The target was the endoplasmic reticulum transmembrane protein of Lithospermum erythrorhizon.

Target sequence: MCRHLIQIANNGFELARRADYLGEENKDLKAQAPSEKATSLEEELVKVKGELAESQQINVLLNTEKKKLTEDYLGLCKKHEEVSSQRDKLKEESSGFDI

Starting minibinder, 79 residues: SSSEVAEIAKMVKNGEDPSEAYMRMASLIYSGEESLENYKELKALLIKLKEQLKKGPGMQAQIDLLISAADDQIKIAAN

Every structure and binding outcome described here was computed rather than measured.

The first mutant combined p.Tyr22Arg and p.Gly56Asn, and its predicted binding outcome against the starting design was a large loss. Binder Tyr22, in helix 2, had rested against target Ala9 and Phe13, while Gly56, in a binder loop, only grazed target Asp20. The mutant could not be placed reliably on the target. Putting a charge where an aromatic ring had covered a nonpolar patch seemed the likelier cause, though neither mutation was tested alone. The starting design remained the incumbent.

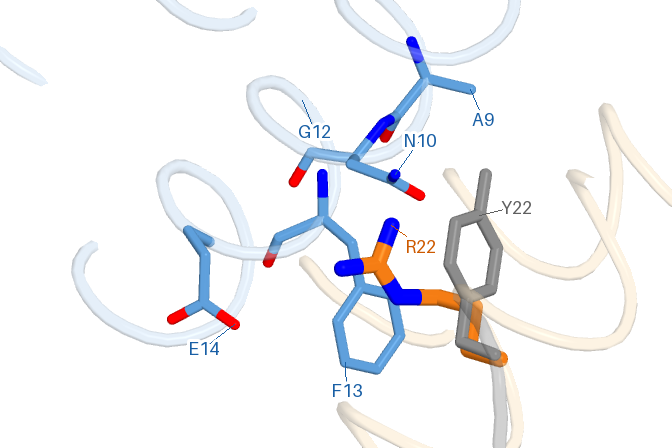
p.Tyr22Arg overlaid on the earlier design's pose, with the old side chain in gray, the new one in orange, and target Ala9, Asn10, Gly12, Phe13 and Glu14 in blue. Throughout, dashed lines are the polar contacts of just the one model drawn; a bond that most other predictions lack is treated as absent in the text.

Swapped into the incumbent, p.Gly58Ser boosted predicted binding. Gly58, in binder helix 4, had hydrogen-bonded to target Asp20 through its backbone. Serine kept that bond, added a side-chain bond to the same aspartate and settled against target Ala16. A small hydroxyl donor suits a nearby carboxylate, which probably explained the gain. Ser58 was carried forward.

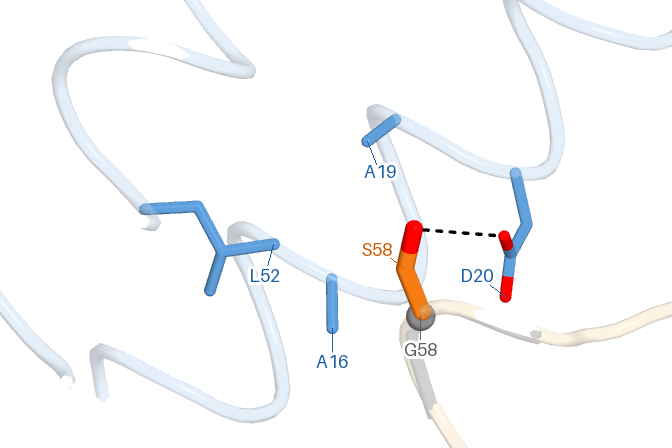
p.Gly58Ser beside target Ala16, Ala19, Asp20 and Leu52.

Evaluated p.Met59Phe with p.Ala61Phe, both in helix 4. This mutant was predicted to bind far more weakly than the incumbent. Binder Met59 had lain across target Phe13, Ala16, Arg17 and Asp20. Phenylalanine kept the rest but lost both the packing and the backbone hydrogen bond at Asp20. Binder Phe61 pressed on target Gln56, which alanine had hardly reached, and binder Leu65 shifted from that glutamine to target Asn59. Binder Leu53 gained target Phe13, while binder Tyr30 lost target Ala9. The spread of changes suggested that one or both bulky rings had disturbed the fit, and neither was kept.

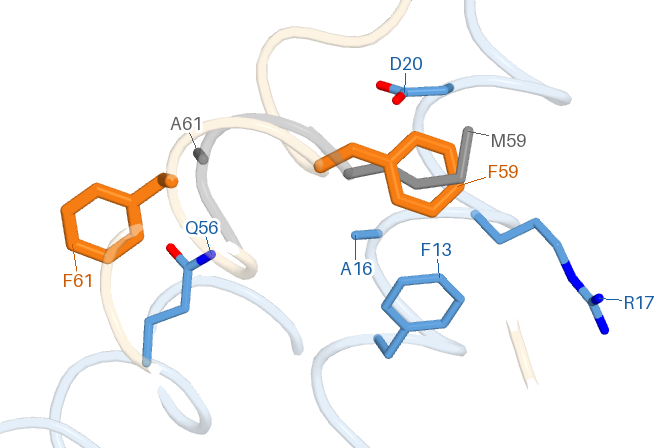
p.Met59Phe and p.Ala61Phe with target Phe13, Ala16, Arg17, Asp20 and Gln56.

The mutation p.Tyr30Phe was expected to weaken binding. In binder helix 2, Tyr30 had covered target Leu5, Ile6 and Ala9 and hydrogen-bonded to target Asn59. Phenylalanine preserved the nonpolar contacts, touched target Asn63 and made a backbone hydrogen bond to target Lys66, but it had no hydroxyl to offer Asn59. The new contacts apparently did not repay that loss, and Tyr30 stayed.

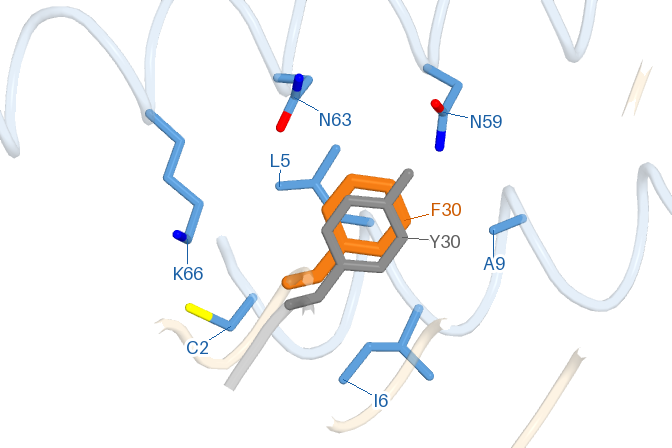
p.Tyr30Phe among target Leu5, Ile6, Ala9, Asn59, Asn63 and Lys66.

For p.Tyr22Arg with p.Ile76Val, the computed binding outcome relative to the incumbent was a large loss. Binder Arg22 still met target Phe13 and now packed against and hydrogen-bonded to target Asn10, but it left target Ala9. Binder Gln62 also lost its bond to target Gln56. In binder helix 4, Val76 touched target Thr70 as isoleucine had, so suspicion fell mainly on the arginine. The pair was discarded.

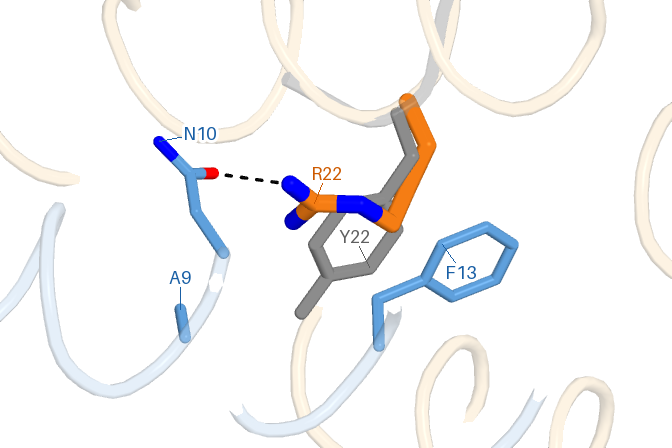
p.Tyr22Arg facing target Ala9, Asn10 and Phe13.

Introduced together into the incumbent, p.Tyr30Phe and p.Met59Val severely impaired modelled binding. No dependable bound arrangement emerged, so new contacts could not be read. Removing the binder's Tyr30 hydroxyl alone had done less harm, which suggested an added cost from valine. Its short, branched side chain may have been unable to span target Phe13 through Asp20 as methionine did. The incumbent stood.

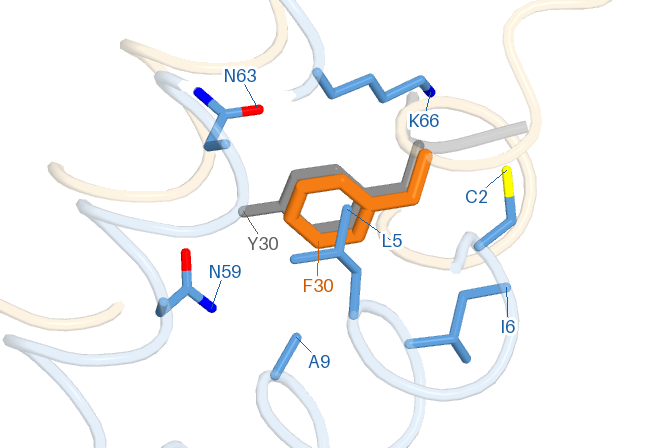
p.Tyr30Phe shown with target Cys2, Leu5, Ile6, Ala9, Asn59, Asn63 and Lys66.

Evaluated p.Tyr30Arg with p.Lys55Glu. This binder was computed to bind far more weakly than the incumbent, and its position on the target was uncertain. Binder Lys55, in a loop, had only brushed target Asp20 and Glu24, although glutamate there might have been repelled by them. Arg30 put a flexible, charged chain in place of the ring over target Leu5, Ile6 and Ala9. Either could have contributed, and both were dropped.

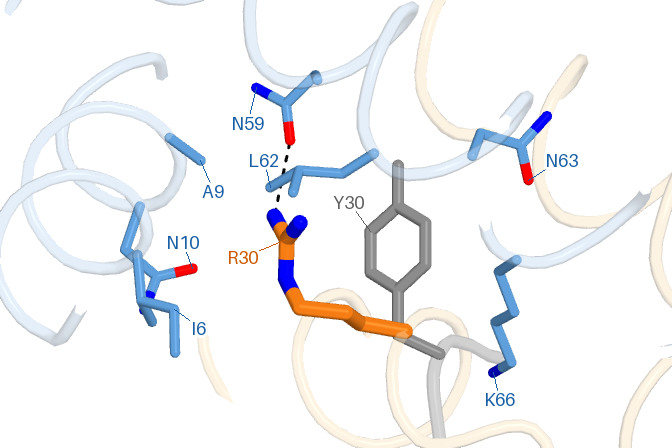
p.Tyr30Arg near target Ile6, Ala9, Asn10, Asn59, Leu62, Asn63 and Lys66.

On its own, p.Tyr30Asn was expected to weaken binding greatly. The prediction gave no trustworthy complex. Asparagine can form hydrogen bonds, but it was probably too short and polar to cover target Leu5, Ile6 and Ala9 while reaching target Asn59. The incumbent kept its tyrosine.

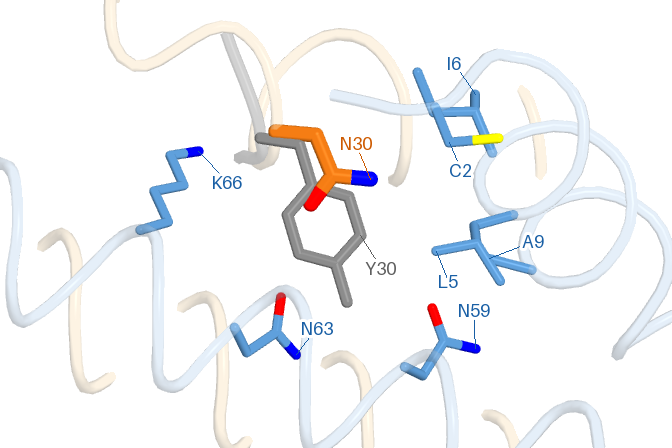
p.Tyr30Asn with target Leu5, Ile6, Ala9, Asn59, Asn63 and Lys66.

With the incumbent as the comparison, the predicted outcome of p.Tyr22Glu plus p.Met23Gly was a large loss of binding. These neighbours in binder helix 2 had covered target Ala9 and Phe13 through the tyrosine, and target Asn10 through the methionine. The mutant had no well-defined placement. Glutamate brought charge to a nonpolar patch, while glycine removed a side chain and may have loosened the helix. Their effects could not be separated, and neither was retained.

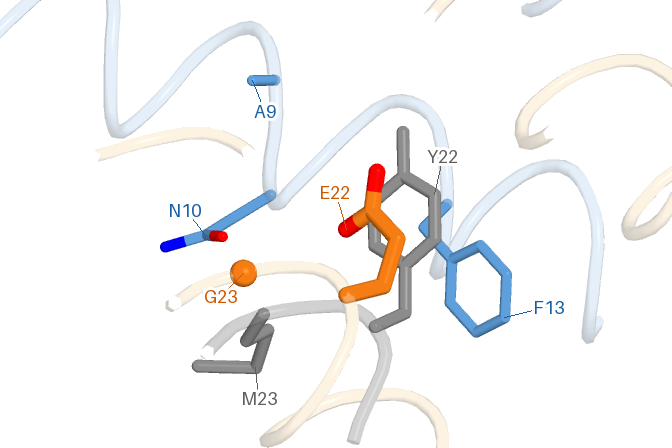
p.Tyr22Glu and p.Met23Gly opposite target Ala9, Asn10 and Phe13.

Swapped into the incumbent, p.Gln62Ser left predicted binding about the same. Gln62, in binder helix 4, had sat against target Gly12 and Phe13 and hydrogen-bonded to target Gln56. Serine retained only the Phe13 contact, suggesting that the others contributed little net benefit in this setting. The incumbent kept Gln62.

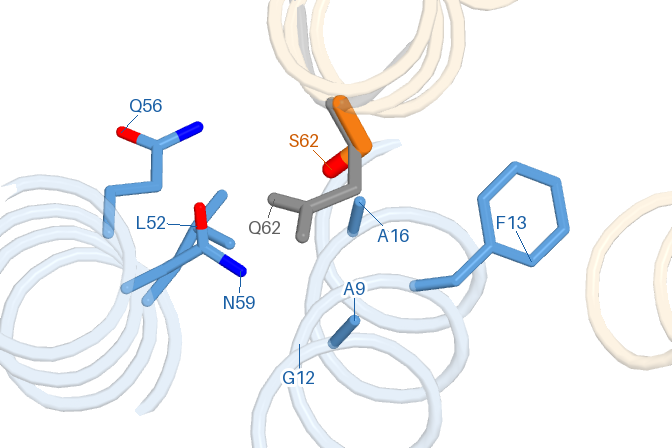
p.Gln62Ser among target Ala9, Gly12, Phe13, Ala16, Leu52, Gln56 and Asn59.

Evaluated p.Met23Gln with p.Gln62Met. This mutant was predicted to bind more strongly than the incumbent. Binder Gln23 leaned on target Asn10 just as methionine had. Binder Met62 gave up the hydrogen bond to target Gln56 but nestled among target Ala9, Gly12, Phe13, Leu52 and Gln56. Better filling of that largely nonpolar site was a plausible reason, although the pairing left the credit unassigned. Both mutations entered the incumbent.

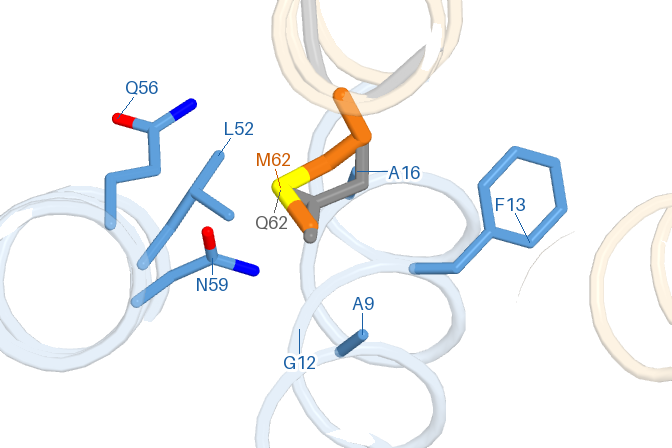
p.Gln62Met surrounded by target Ala9, Gly12, Phe13, Ala16, Leu52, Gln56 and Asn59.

Together, p.Met62Gln and p.Asp72Gln were expected to weaken binding sharply. Binder Gln62 regained its bond to target Gln56 and touched target Ala16, but lost target Ala9. Further along helix 4, binder Gln72 still lay against target Lys67 but, being neutral, could not keep the aspartate's salt bridge. Binder Tyr30 also lost the backbone bond to target Lys66 that it made in this incumbent. The missing charge pair was a plausible contributor, and the mutant was set aside.

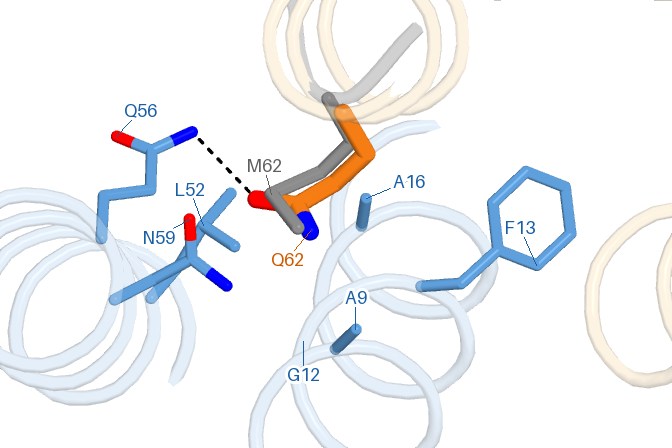
p.Met62Gln with target Ala9, Gly12, Phe13, Ala16, Leu52, Gln56 and Asn59.

The modelled binding outcome for p.Glu41Ile with p.Met62Gln was a loss against the incumbent. Position 41, in binder helix 3, had no lasting target contact with either side chain. Binder Gln62 hydrogen-bonded to target Gln56 and the backbone of target Ala9, but no longer packed against them or target Leu52. Binder Asp72 gained a bond to target Asn63. The extra hydrogen bonds may not have replaced methionine's packing, though an indirect effect of Ile41 remained possible. The drop was smaller than in the preceding mutant, which again suggested that the Asp72 charge mattered. Neither mutation was kept.

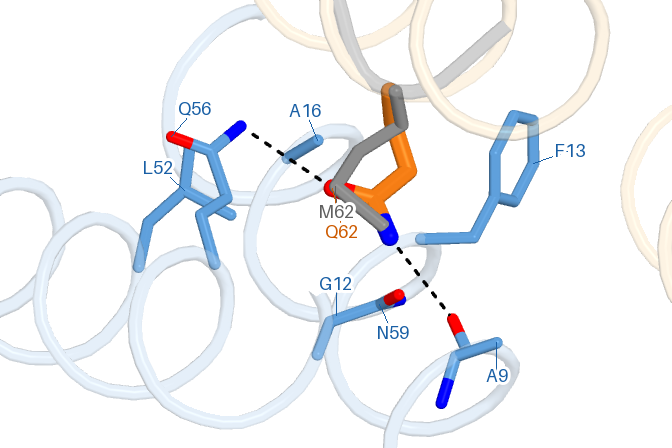
p.Met62Gln alongside target Ala9, Gly12, Phe13, Leu52 and Gln56.

Placed in the incumbent, p.Tyr30Leu impaired predicted binding. Binder Leu30 held on to target Leu5 and Ile6 and kept the backbone bond to target Lys66, but lost target Ala9 and the bond to target Asn59. Binder Met62 also slipped off Ala9. Leucine seemed to supply only part of tyrosine's nonpolar coverage and none of its polar reach, and it was not adopted.

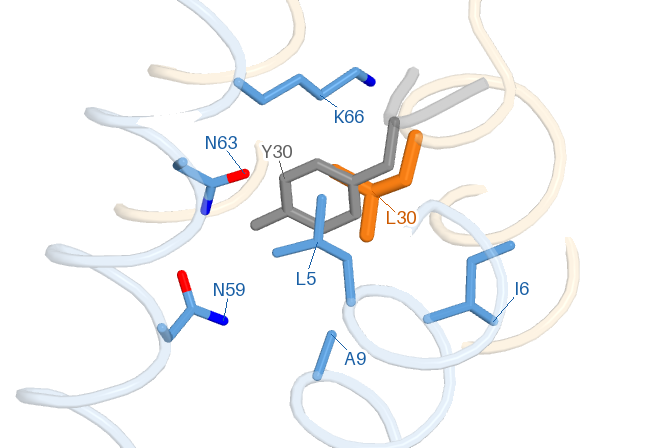
p.Tyr30Leu beside target Leu5, Ile6, Ala9, Asn59, Asn63 and Lys66.

Evaluated p.Met62Gln with p.Leu65Ile. This binder was predicted to bind more strongly than the incumbent. In binder helix 4, Leu65 had touched only target Gln56, whereas isoleucine also reached target Asn59 and Val60. Binder Gln62 packed less widely than methionine but hydrogen-bonded to target Gln56 and Asn59, and binder Tyr30 gained packing and a hydrogen bond at target Asn63. Because the other mutants restoring Gln62 had fared worse, isoleucine, which branches closer to the backbone, was the likelier source of the gain, perhaps in concert with the glutamine. Both were carried forward.

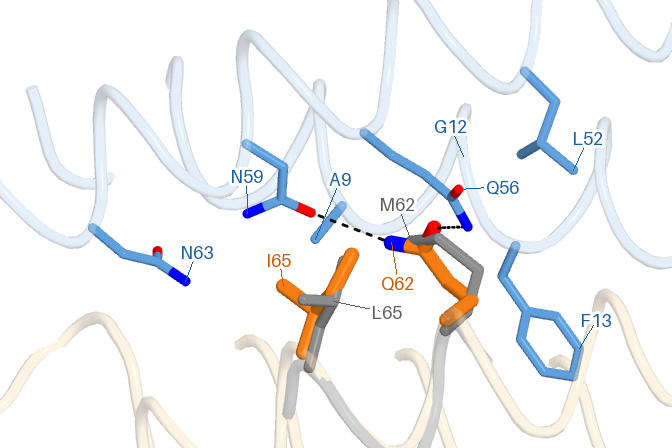
p.Met62Gln and p.Leu65Ile with target Ala9, Gly12, Phe13, Leu52, Gln56, Asn59 and Asn63.

The combination of p.Ser3Lys and p.Ile65Leu was expected to weaken binding. Position 3, in binder helix 1, made no consistent target contact before or after. Binder Leu65 withdrew from target Asn59 and Val60, keeping only target Gln56, while binder Gln62 picked up a bond to the backbone of target Ala9. This supported the inference that isoleucine's shape fitted better, although Lys3 could not be ruled out. The incumbent was unchanged.

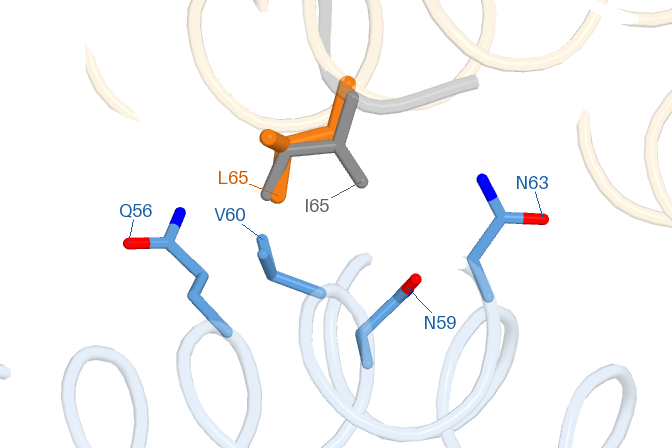
p.Ile65Leu facing target Gln56, Asn59, Val60 and Asn63.

The best design overall carried p.Met23Gln, p.Gly58Ser and p.Leu65Ile, with position 62 back at its original glutamine. It was predicted to bind far better than the starting design, and its interface was modelled with confidence.

Final sequence: SSSEVAEIAKMVKNGEDPSEAYQRMASLIYSGEESLENYKELKALLIKLKEQLKKGPSMQAQIDILISAADDQIKIAAN

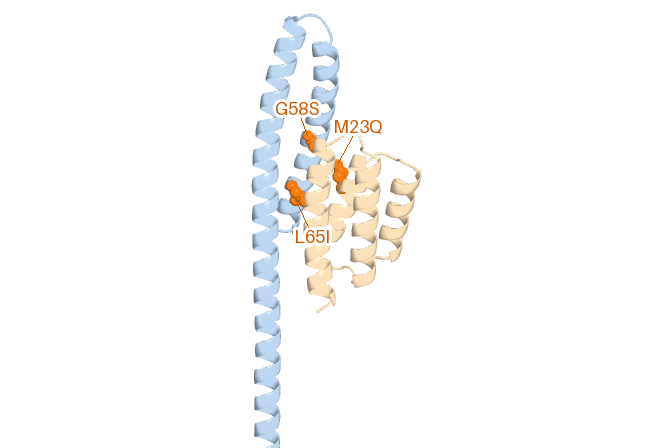
The whole final complex, with the target in pale blue, the binder in pale orange and the side chains that differ from the start as orange spheres.

The predictions favored a binder whose helices 2 and 4 covered the target's nonpolar helical face and bonded to the polar residues around it. In binder helix 2, they favored tyrosine at position 30, with its ring over target Leu5, Ile6 and Ala9 and hydrogen bonds to target Asn59 and Asn63. Phenylalanine and leucine fell short there, and asparagine far shorter. An aromatic side chain also appeared preferable at binder position 22, against target Ala9 and Phe13, although it was only replaced in paired mutants. Binder Gln23 was compatible with target Asn10.

In binder helix 4, the predictions favored a small hydroxyl donor at 58 for target Asp20. On evidence from paired mutants, they also favored flexible methionine at 59, isoleucine at 65 against target Gln56, Asn59 and Val60, and a negative charge at 72 for target Lys67. Binder position 62 was more permissive, accepting serine, methionine or glutamine depending on the accompanying residues. The final model also set binder Ser19 and Ile63 on target Phe13 and binder Ile76 on target Thr70, with Ser19 hydrogen-bonded to target Glu14 and Arg17 and binder Asp17 salt-bridged to that arginine, but no mutant isolated these contacts. The changes to avoid, as far as the predictions showed, were charged residues at binder positions 22 and 30, loss of the Tyr30 hydroxyl, valine at 59, bulky rings at 59 and 61 together, and probably neutralizing Asp72.